The surface that the binder covers is made of two neighbouring patches. One is the beginning of a helix near the target's N terminus, with the loop leading into it, and offers a serine, a histidine and charges of both signs. The other is a loop of proline, valine and threonine, flanked by strands that carry tyrosines and an arginine. The target is a helix-turn-helix type 11 domain-containing protein from Thermococcaceae, and the binder is a 69-residue minibinder that faces it with two helices.

Target sequence: MLVLLHSESASVHECLKTISELSKMKLPPQGKITTSKIKISTGAFLSISLALTIDLAHQYRPGIAAEYSVSGSKEKAIEELQEKLNSHITPDIEIVDFQLETYTTPVTRRTYAIGVIVFNKPRKVHSEDYMLQNRRKVLAKVLELLNYNPKALNISELARMFGVSRDTIYNDIQQIIKNVEV

Starting binder: GLEAQIEETERQIIVASARVEGLSESLKEHRAILSPEAPRVEAMLIAAPARLDRLEAREARLNLEYMAQ

Here is the predicted structure of the unmutated complex.
Amino acid sequence: MLVLLHSESASVHECLKTISELSKMKLPPQGKITTSKIKISTGAFLSISLALTIDLAHQYRPGIAAEYSVSGSKEKAIEELQEKLNSHITPDIEIVDFQLETYTTPVTRRTYAIGVIVFNKPRKVHSEDYMLQNRRKVLAKVLELLNYNPKALNISELARMFGVSRDTIYNDIQQIIKNVEV
Amino acid sequence: GLEAQIEETERQIIVASARVEGLSESLKEHRAILSPEAPRVEAMLIAAPARLDRLEAREARLNLEYMAQ
């Protein structure tokens, strides 16, 4: 899937707001950004263009963060921009690409710092071991209520309920009974 | 002159930017505590950003005129 975003404005705030709005409309709710190209052009107009490729077969949440800062010095503008960009970063995100540009006004000598990051946020997925442990916890409670009489269980119905095979339920029950004897 | 207009526009941008930032922070705080004020603050975040956008566009035009002299 190819996603193209473009915004151009005389207003830095408006340009970044448009990028944010376009990202919400055009990015799929699930997919992994695999390649990106970011272009930021400064001057009388701010222009931001992104070209992204997205693999929809992945359980990632793709994202774009665009921020800007304005300060009396370039160093302060970049420092403030870094803080704003870092507010979007959590330990679980994967940064795919980023770009930075600055522009200093001719009369007032104010520096605009503009930054764009492109990232994927992994979806938390329960492991098969977690799913197995959770299933066995429920089955153990059911067995306890039945005084560990396996003849009272409908294994086919339990398999249907948990979305697993009958053999899987049988194995679970055998493990639960084994653990109770300890 | 042109320089004075640019300087005044920049002062107005600083104030307008601070207002947008203050409203944005207030909205985050109200949403975090599920405050009933969050929709009202969100509504204010229509006019304040629009003014900032107009002021920034004005400054860009004035800077172009200045550089063309």
């Amino acid at each position: 899937m190819l996603v193209l975003l473009h915004s151009e404005s005389a207003s830095v705030h408006e340009c970044l707001k448009t990028i944010s709005e376009l990202s919400k409309m055009k990015l799929p709710p699930q997919g992994k950004i695999t390649t990106s190209k970011i272009k930021i052009s400064t001057g009388a107009f701010l222009s931001i263009s992104l070209a992204l490729t997205i693999d929809l077969a992945h359980q990632y949440r793709p994202g774009i963060a665009a921020e800007y800062s304005v300060s009396g010095s370039k160093e302060k503008a970049i420092e403030e921009l870094q803080e704003k960009l870092n507010s979007h970063i959590t330990p679980d995100i994967e940064i795919v690409d980023f770009q930075l540009e600055t522009y200093t006004t001719p009369v007032t000598r104010r520096t605009y710092a503009i930054g764009v990051i492109v990232f994927n946020k992994p979806r938390k997925v329960h492991s098969e071991d977690y799913m197995l442990q959770n299933r066995r916890k429920v089955l153990a409670k059911v067995l306890e209520l039945l005084n560990y009489n396996p003849k009272a269980l409908n294994i086919s119905e339990l398999a249907r309920m948990f979305g697993v095979s009958r053999d899987t339920i049988y194995n679970d029950i055998q493990q639960i009974i084994k653990n109770v004897e300890v | 002159g042109l320089e004075a207009q640019i300087e005044e526009t920049e002062r107005q941008i600083i104030v307008a930017s601070a207002r947008v930032e203050g409203l944005s922070e207030s909205l985050k705080e109200h949403r975090a505590i599920l405050s009933p004020e969050a929709p009202r603050v969100e509504a204010m975040l229509i006019a304040a950003p629009a003014r900032l956008d107009r002021l920034e566009a004005r400054e860009a035009r004035l800077n172009l005129e200045y550089m063309a002299q």

All structures here are predicted, and every outcome comes from comparing computed interfaces, with nothing measured. Each step changes the parent, meaning the best design so far, and is judged against it. The starting binder cannot be placed on the target with any confidence.

The first step combines I6Q in binder helix 1 with D53N in helix 2. Since the parent has no settled position, neither old residue has contacts we can trust. Predicted affinity decreases, and the starting design remains the parent. The variant has no reliable placement either, so contacts cannot explain the result. One change makes a hydrophobic side chain polar and the other removes a negative charge, but their effects cannot be separated.

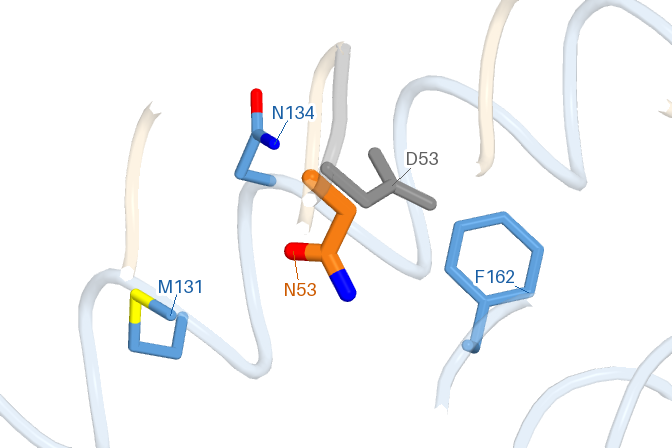
D53N near target M131, N134 and F162, with the old binder laid onto the variant's uncertain pose; in the close-ups, the old side chain is gray, the new one orange and target residues blue. These views use one predicted model apiece and draw its polar contacts as dashes; some don't hold up in repeat predictions, and the text doesn't count them.

Next comes I14D, which replaces a branched hydrophobic residue in helix 1 with a short acid. Binder I14 likewise has no dependable contacts. The modelled interface improves, and I14D is carried forward. The binder now takes up a defined position, with D14 forming a salt bridge to target R110. A carboxylate complements the positive guanidinium group of arginine in a way that isoleucine cannot, and this pairing probably helps to locate the helix.

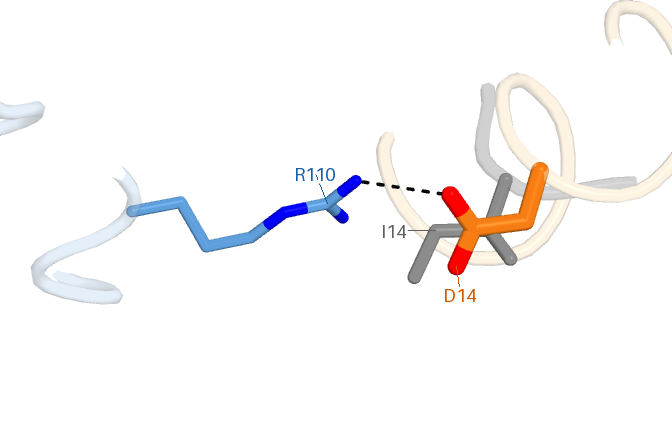
I14D on the binder, shown with target R110.

Y66M alters the far end of helix 2, where the binder's tyrosine lies against target P106 and V107. This change is predicted to diminish binding greatly, and it is dropped. With methionine, the binder no longer docks convincingly. Aromatic rings often stack well on proline, and a thin, flexible chain may be a poor substitute for that flat face, even though it is hydrophobic.

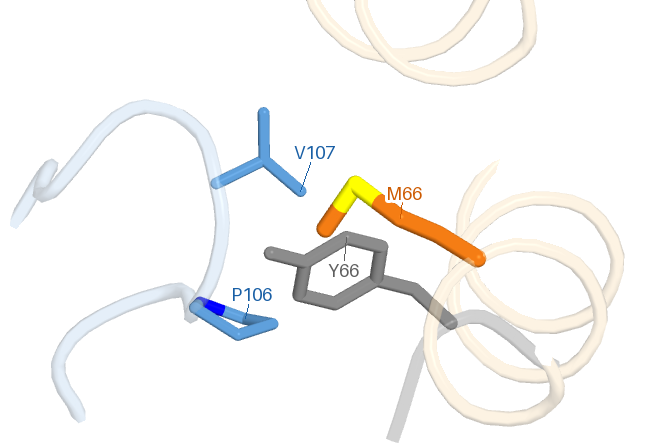
Y66M beside target P106 and V107, with the variant laid onto the parent's pose.

About one turn earlier, binder N63 also rests on target P106. The step N63S shortens this side chain while keeping it polar. Predicted affinity decreases sharply, so N63 stays. The variant's position is too uncertain to assign contacts, but a plausible reading is that serine cannot fill the space that asparagine occupies against the loop.

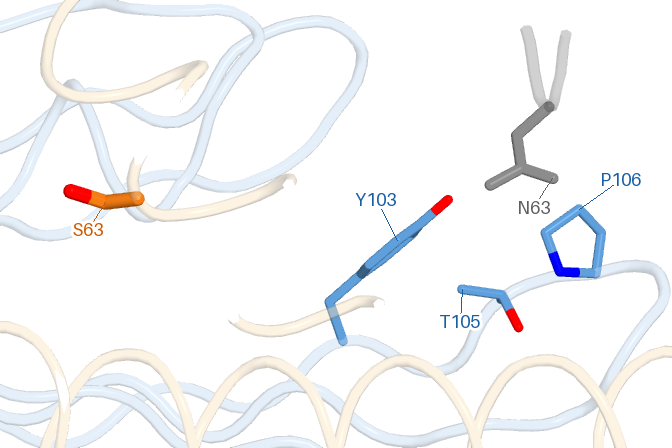
N63S superposed on the parent's pose, with target Y103, T105 and P106.

A60M puts a longer hydrophobic side chain where helix 2 meets the other patch, with binder A60 sitting against target A10. The modelled interface deteriorates severely, and the parent keeps its alanine. No well-defined complex remains. Contact between two alanines implies a close approach of the backbones, which probably leaves too little room for methionine.

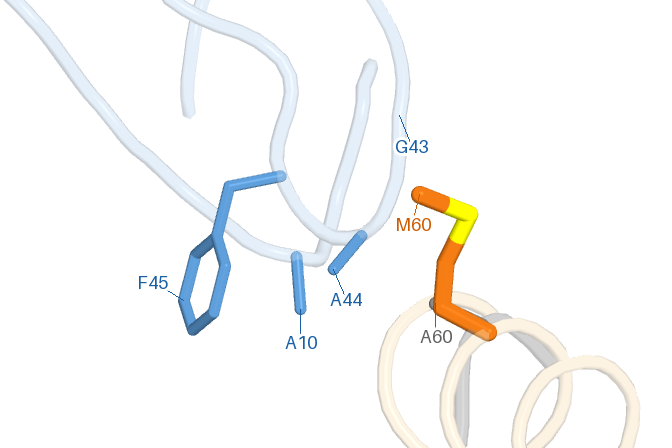
A60M laid onto the parent's pose, with target A10, G43, A44 and F45.

D53R reverses a charge in helix 2. Binder D53 hydrogen bonds to target S11, H13 and the backbone of E14, and it also lies against E14, close to that residue's negative charge. The reversal is predicted to diminish binding by a wide margin and is discarded. The binder loses its defined placement. Aspartate is a compact hydrogen bond acceptor, well suited to the start of a helix, whereas arginine is long and mainly a donor. Those bonds seem to matter more than relieving the repulsion between two acids.

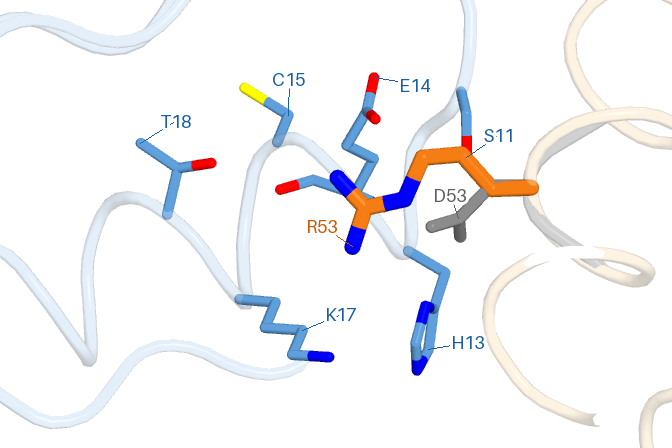
D53R on the parent's pose, among target S11, H13, E14 and K17.

P49S acts a turn earlier in helix 2, where the binder's proline leans on target H13. Predicted affinity increases substantially, and the parent now carries both I14D and P49S. The new serine only grazes H13, so direct contact does not account for the gain. The cause may lie within the binder: proline lacks a backbone amide hydrogen and can distort a helix, and replacing it may let the following turns sit better on the target.

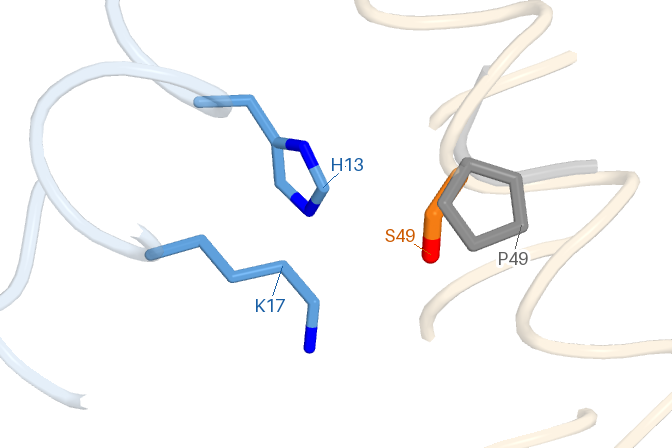
P49S, shown with target H13 and K17.

On this parent, D53R is paired with Y66L. As before, binder D53 bonds to target S11, H13 and the E14 backbone, while binder Y66 covers target P106 and V107. The modelled interface deteriorates drastically, and neither change is kept. The prediction settles on no trustworthy arrangement. D53R alone had a similar effect on the previous parent and could be sufficient here, so this step says little about leucine at position 66.

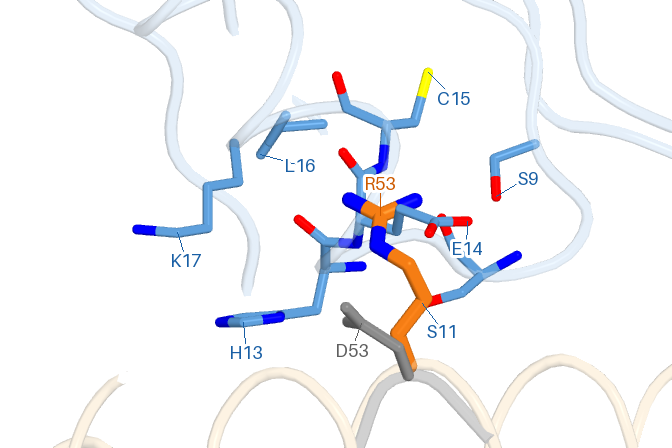
D53R from the double variant, laid onto the parent's pose near target S11, H13, E14 and K17.

Another pair, A57W and M67F, brings two aromatic rings into helix 2. Binder A57 is only just in reach of target A10 and S11, and binder M67 touches target P106. Together they are predicted to diminish binding strongly, leaving the parent as it is. Again the binder cannot be reliably positioned. Tryptophan may crowd a narrow gap, or rigid phenylalanine may fit the loop less well than methionine; the step does not distinguish these possibilities.

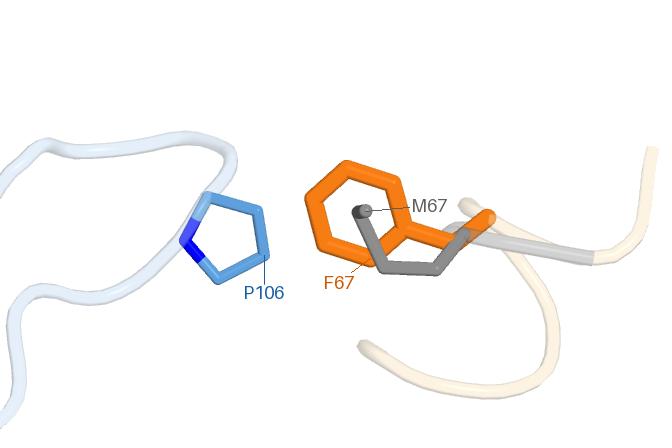
M67F next to target P106, with the variant overlaid on the parent's pose.

E29Y exchanges an acid for an aromatic residue at a helix 1 position that has no consistent contact with the target. Predicted affinity is essentially unchanged, and the parent retains E29. Tyrosine finds no lasting partner either, presumably because this position lies outside the interface.

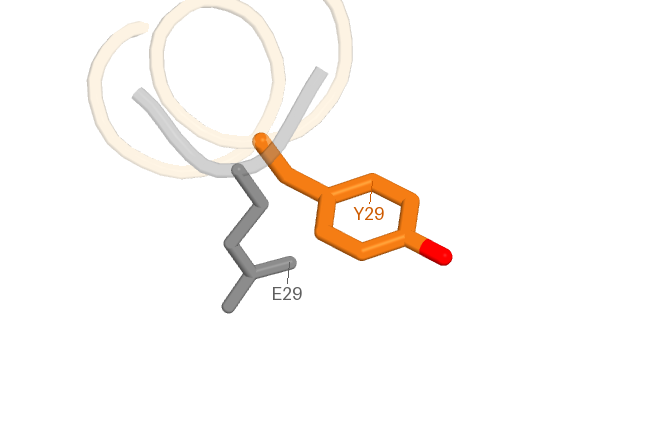
E29Y on the binder, with no target residue near enough to be drawn.

N63E returns to the binder asparagine that rests on target P106, this time making it longer and negatively charged. The result is a steep decrease in predicted affinity, and the change is set aside. As with serine, no dependable docking remains. Since both a smaller and a larger polar residue fare badly, the site appears to favor the particular size and neutral amide of asparagine.

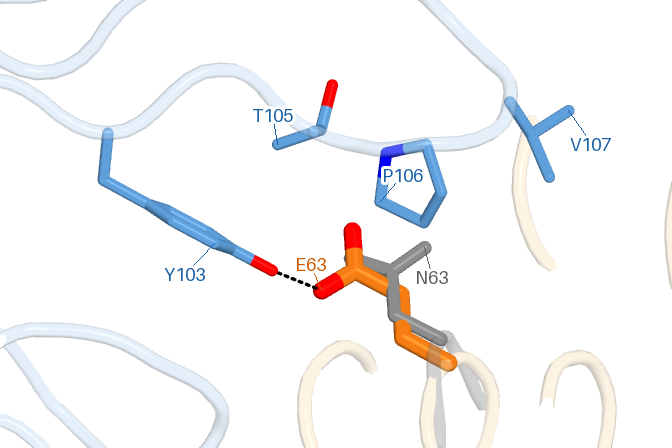
N63E, shown with target Y103, T105, P106 and V107.

E10P and L52H change one residue in each helix. Binder E10 hydrogen bonds to target T108 and lies against both T108 and R110, while binder L52 contacts target H13. The modelled interface deteriorates, and the pair is not adopted. P10 and H52 touch the same partners as before, but position 10 loses its hydrogen bond. Elsewhere, binder S49 gains a hydrogen bond to target K17, and binder E59 now bonds to and touches target T108. Meanwhile binder E3 and Y66 lose contact with target V107 and P106, respectively. Proline may disturb helix 1 and shift the binder along the loop, although the histidine could also contribute.

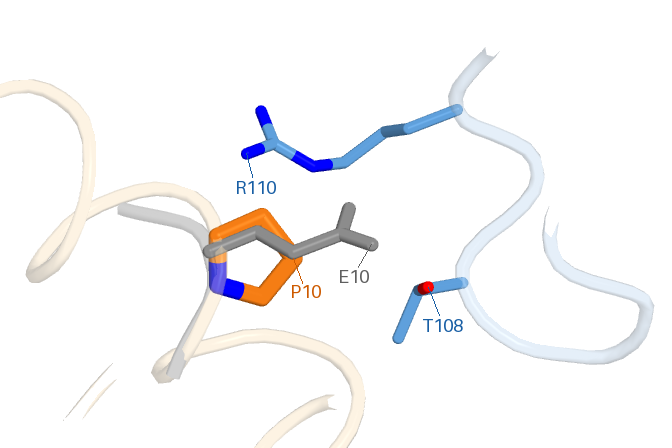
E10P with target T108 and R110, the old binder laid onto the new pose.

M67H places a polar ring where the binder's methionine meets target P106. It is predicted to diminish binding, so M67 stays. Histidine still lies against the proline, and the contacts alone do not explain the loss. Perhaps a flexible, nonpolar chain moulds itself to the proline ring better than imidazole does.

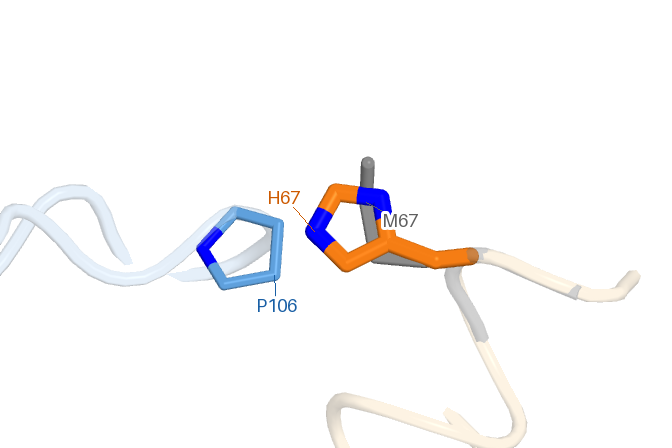
M67H beside target P106, with the old binder superposed on the new pose.

L52F keeps binder position 52 hydrophobic but enlarges the side chain that touches target H13. Predicted affinity decreases, and leucine is retained. Phenylalanine still contacts H13, and binder A57 now settles against target A10. However, hydrogen bonds disappear from binder D53 to the target E14 backbone, from binder E56 to target Y68, and from binder E59 to target Y112. The ring probably nudges helix 2 out of alignment, showing how a change can keep its own contact while costing others several turns away.

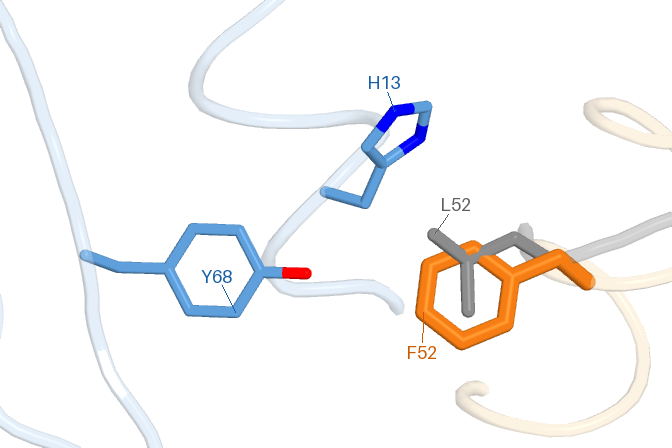
L52F, shown with target H13 and Y68.

E3V and E7I replace two acids near the start of helix 1 with branched hydrophobic residues. Binder E3 lies on target V107, and binder E7 just brushes target T108. The pair is predicted to boost binding, and both changes are kept. V3 still meets V107, I7 remains at the fringe of T108, and binder E59 gains a salt bridge with target R110. Valine may be a better neighbour for the nonpolar V107, and removing two charges may alter the local electrostatics, but neither change can be credited separately.

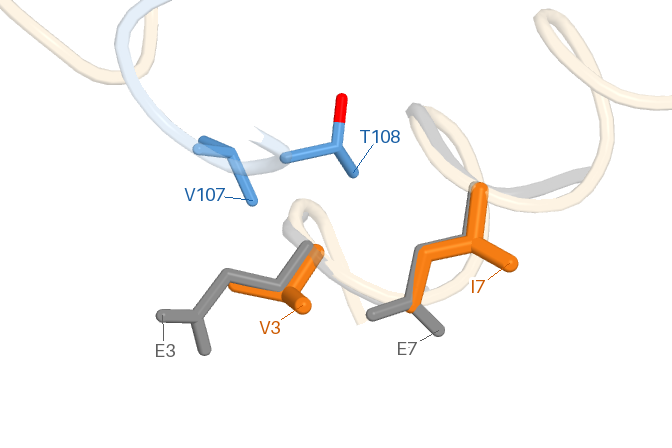
E3V and E7I, shown with target V107 and T108.

The best design of the series carries E3V, E7I, I14D and P49S. Its modelled interface is confidently placed and greatly improved over that of the start.

Final binder: GLVAQIIETERQIDVASARVEGLSESLKEHRAILSPEAPRVEAMLIAASARLDRLEAREARLNLEYMAQ

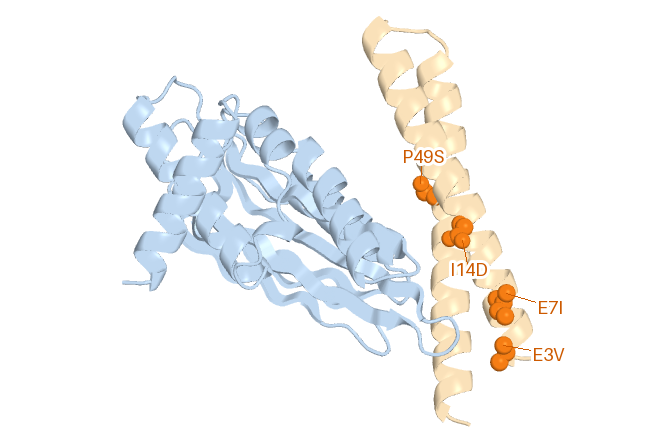
The whole final complex, with the target pale blue, the binder pale orange and the side chains that differ from the start as orange spheres.

For this target, the predictions favor acids facing its basic and hydrogen-bonding groups. Binder E10, D14 and E59 form salt bridges with target R110, and binder E21 pairs with target K84. Binder D53 and E56 hydrogen bond around target S11 to E14, with D53 also reaching target K17 and E56 reaching target Y68. Single changes support the aspartates at 14 and 53, while the case for the other acids rests mainly on their modelled contacts.

Around target P106 and V107, the predictions favor close-fitting, uncharged binder side chains: V3 and I6 from helix 1, and the amide of N63, the ring of Y66 and the flexible M67 from helix 2. Nearby, binder L64 covers target A44. Elsewhere in helix 2, they favor a small residue at 60, leucine over phenylalanine at 52, and serine over proline at 49. What they suggest avoiding is a long positive side chain at 53, extra bulk where helix 2 approaches the target closely, proline within the contacting helices, and disturbance of the residues gathered around target P106.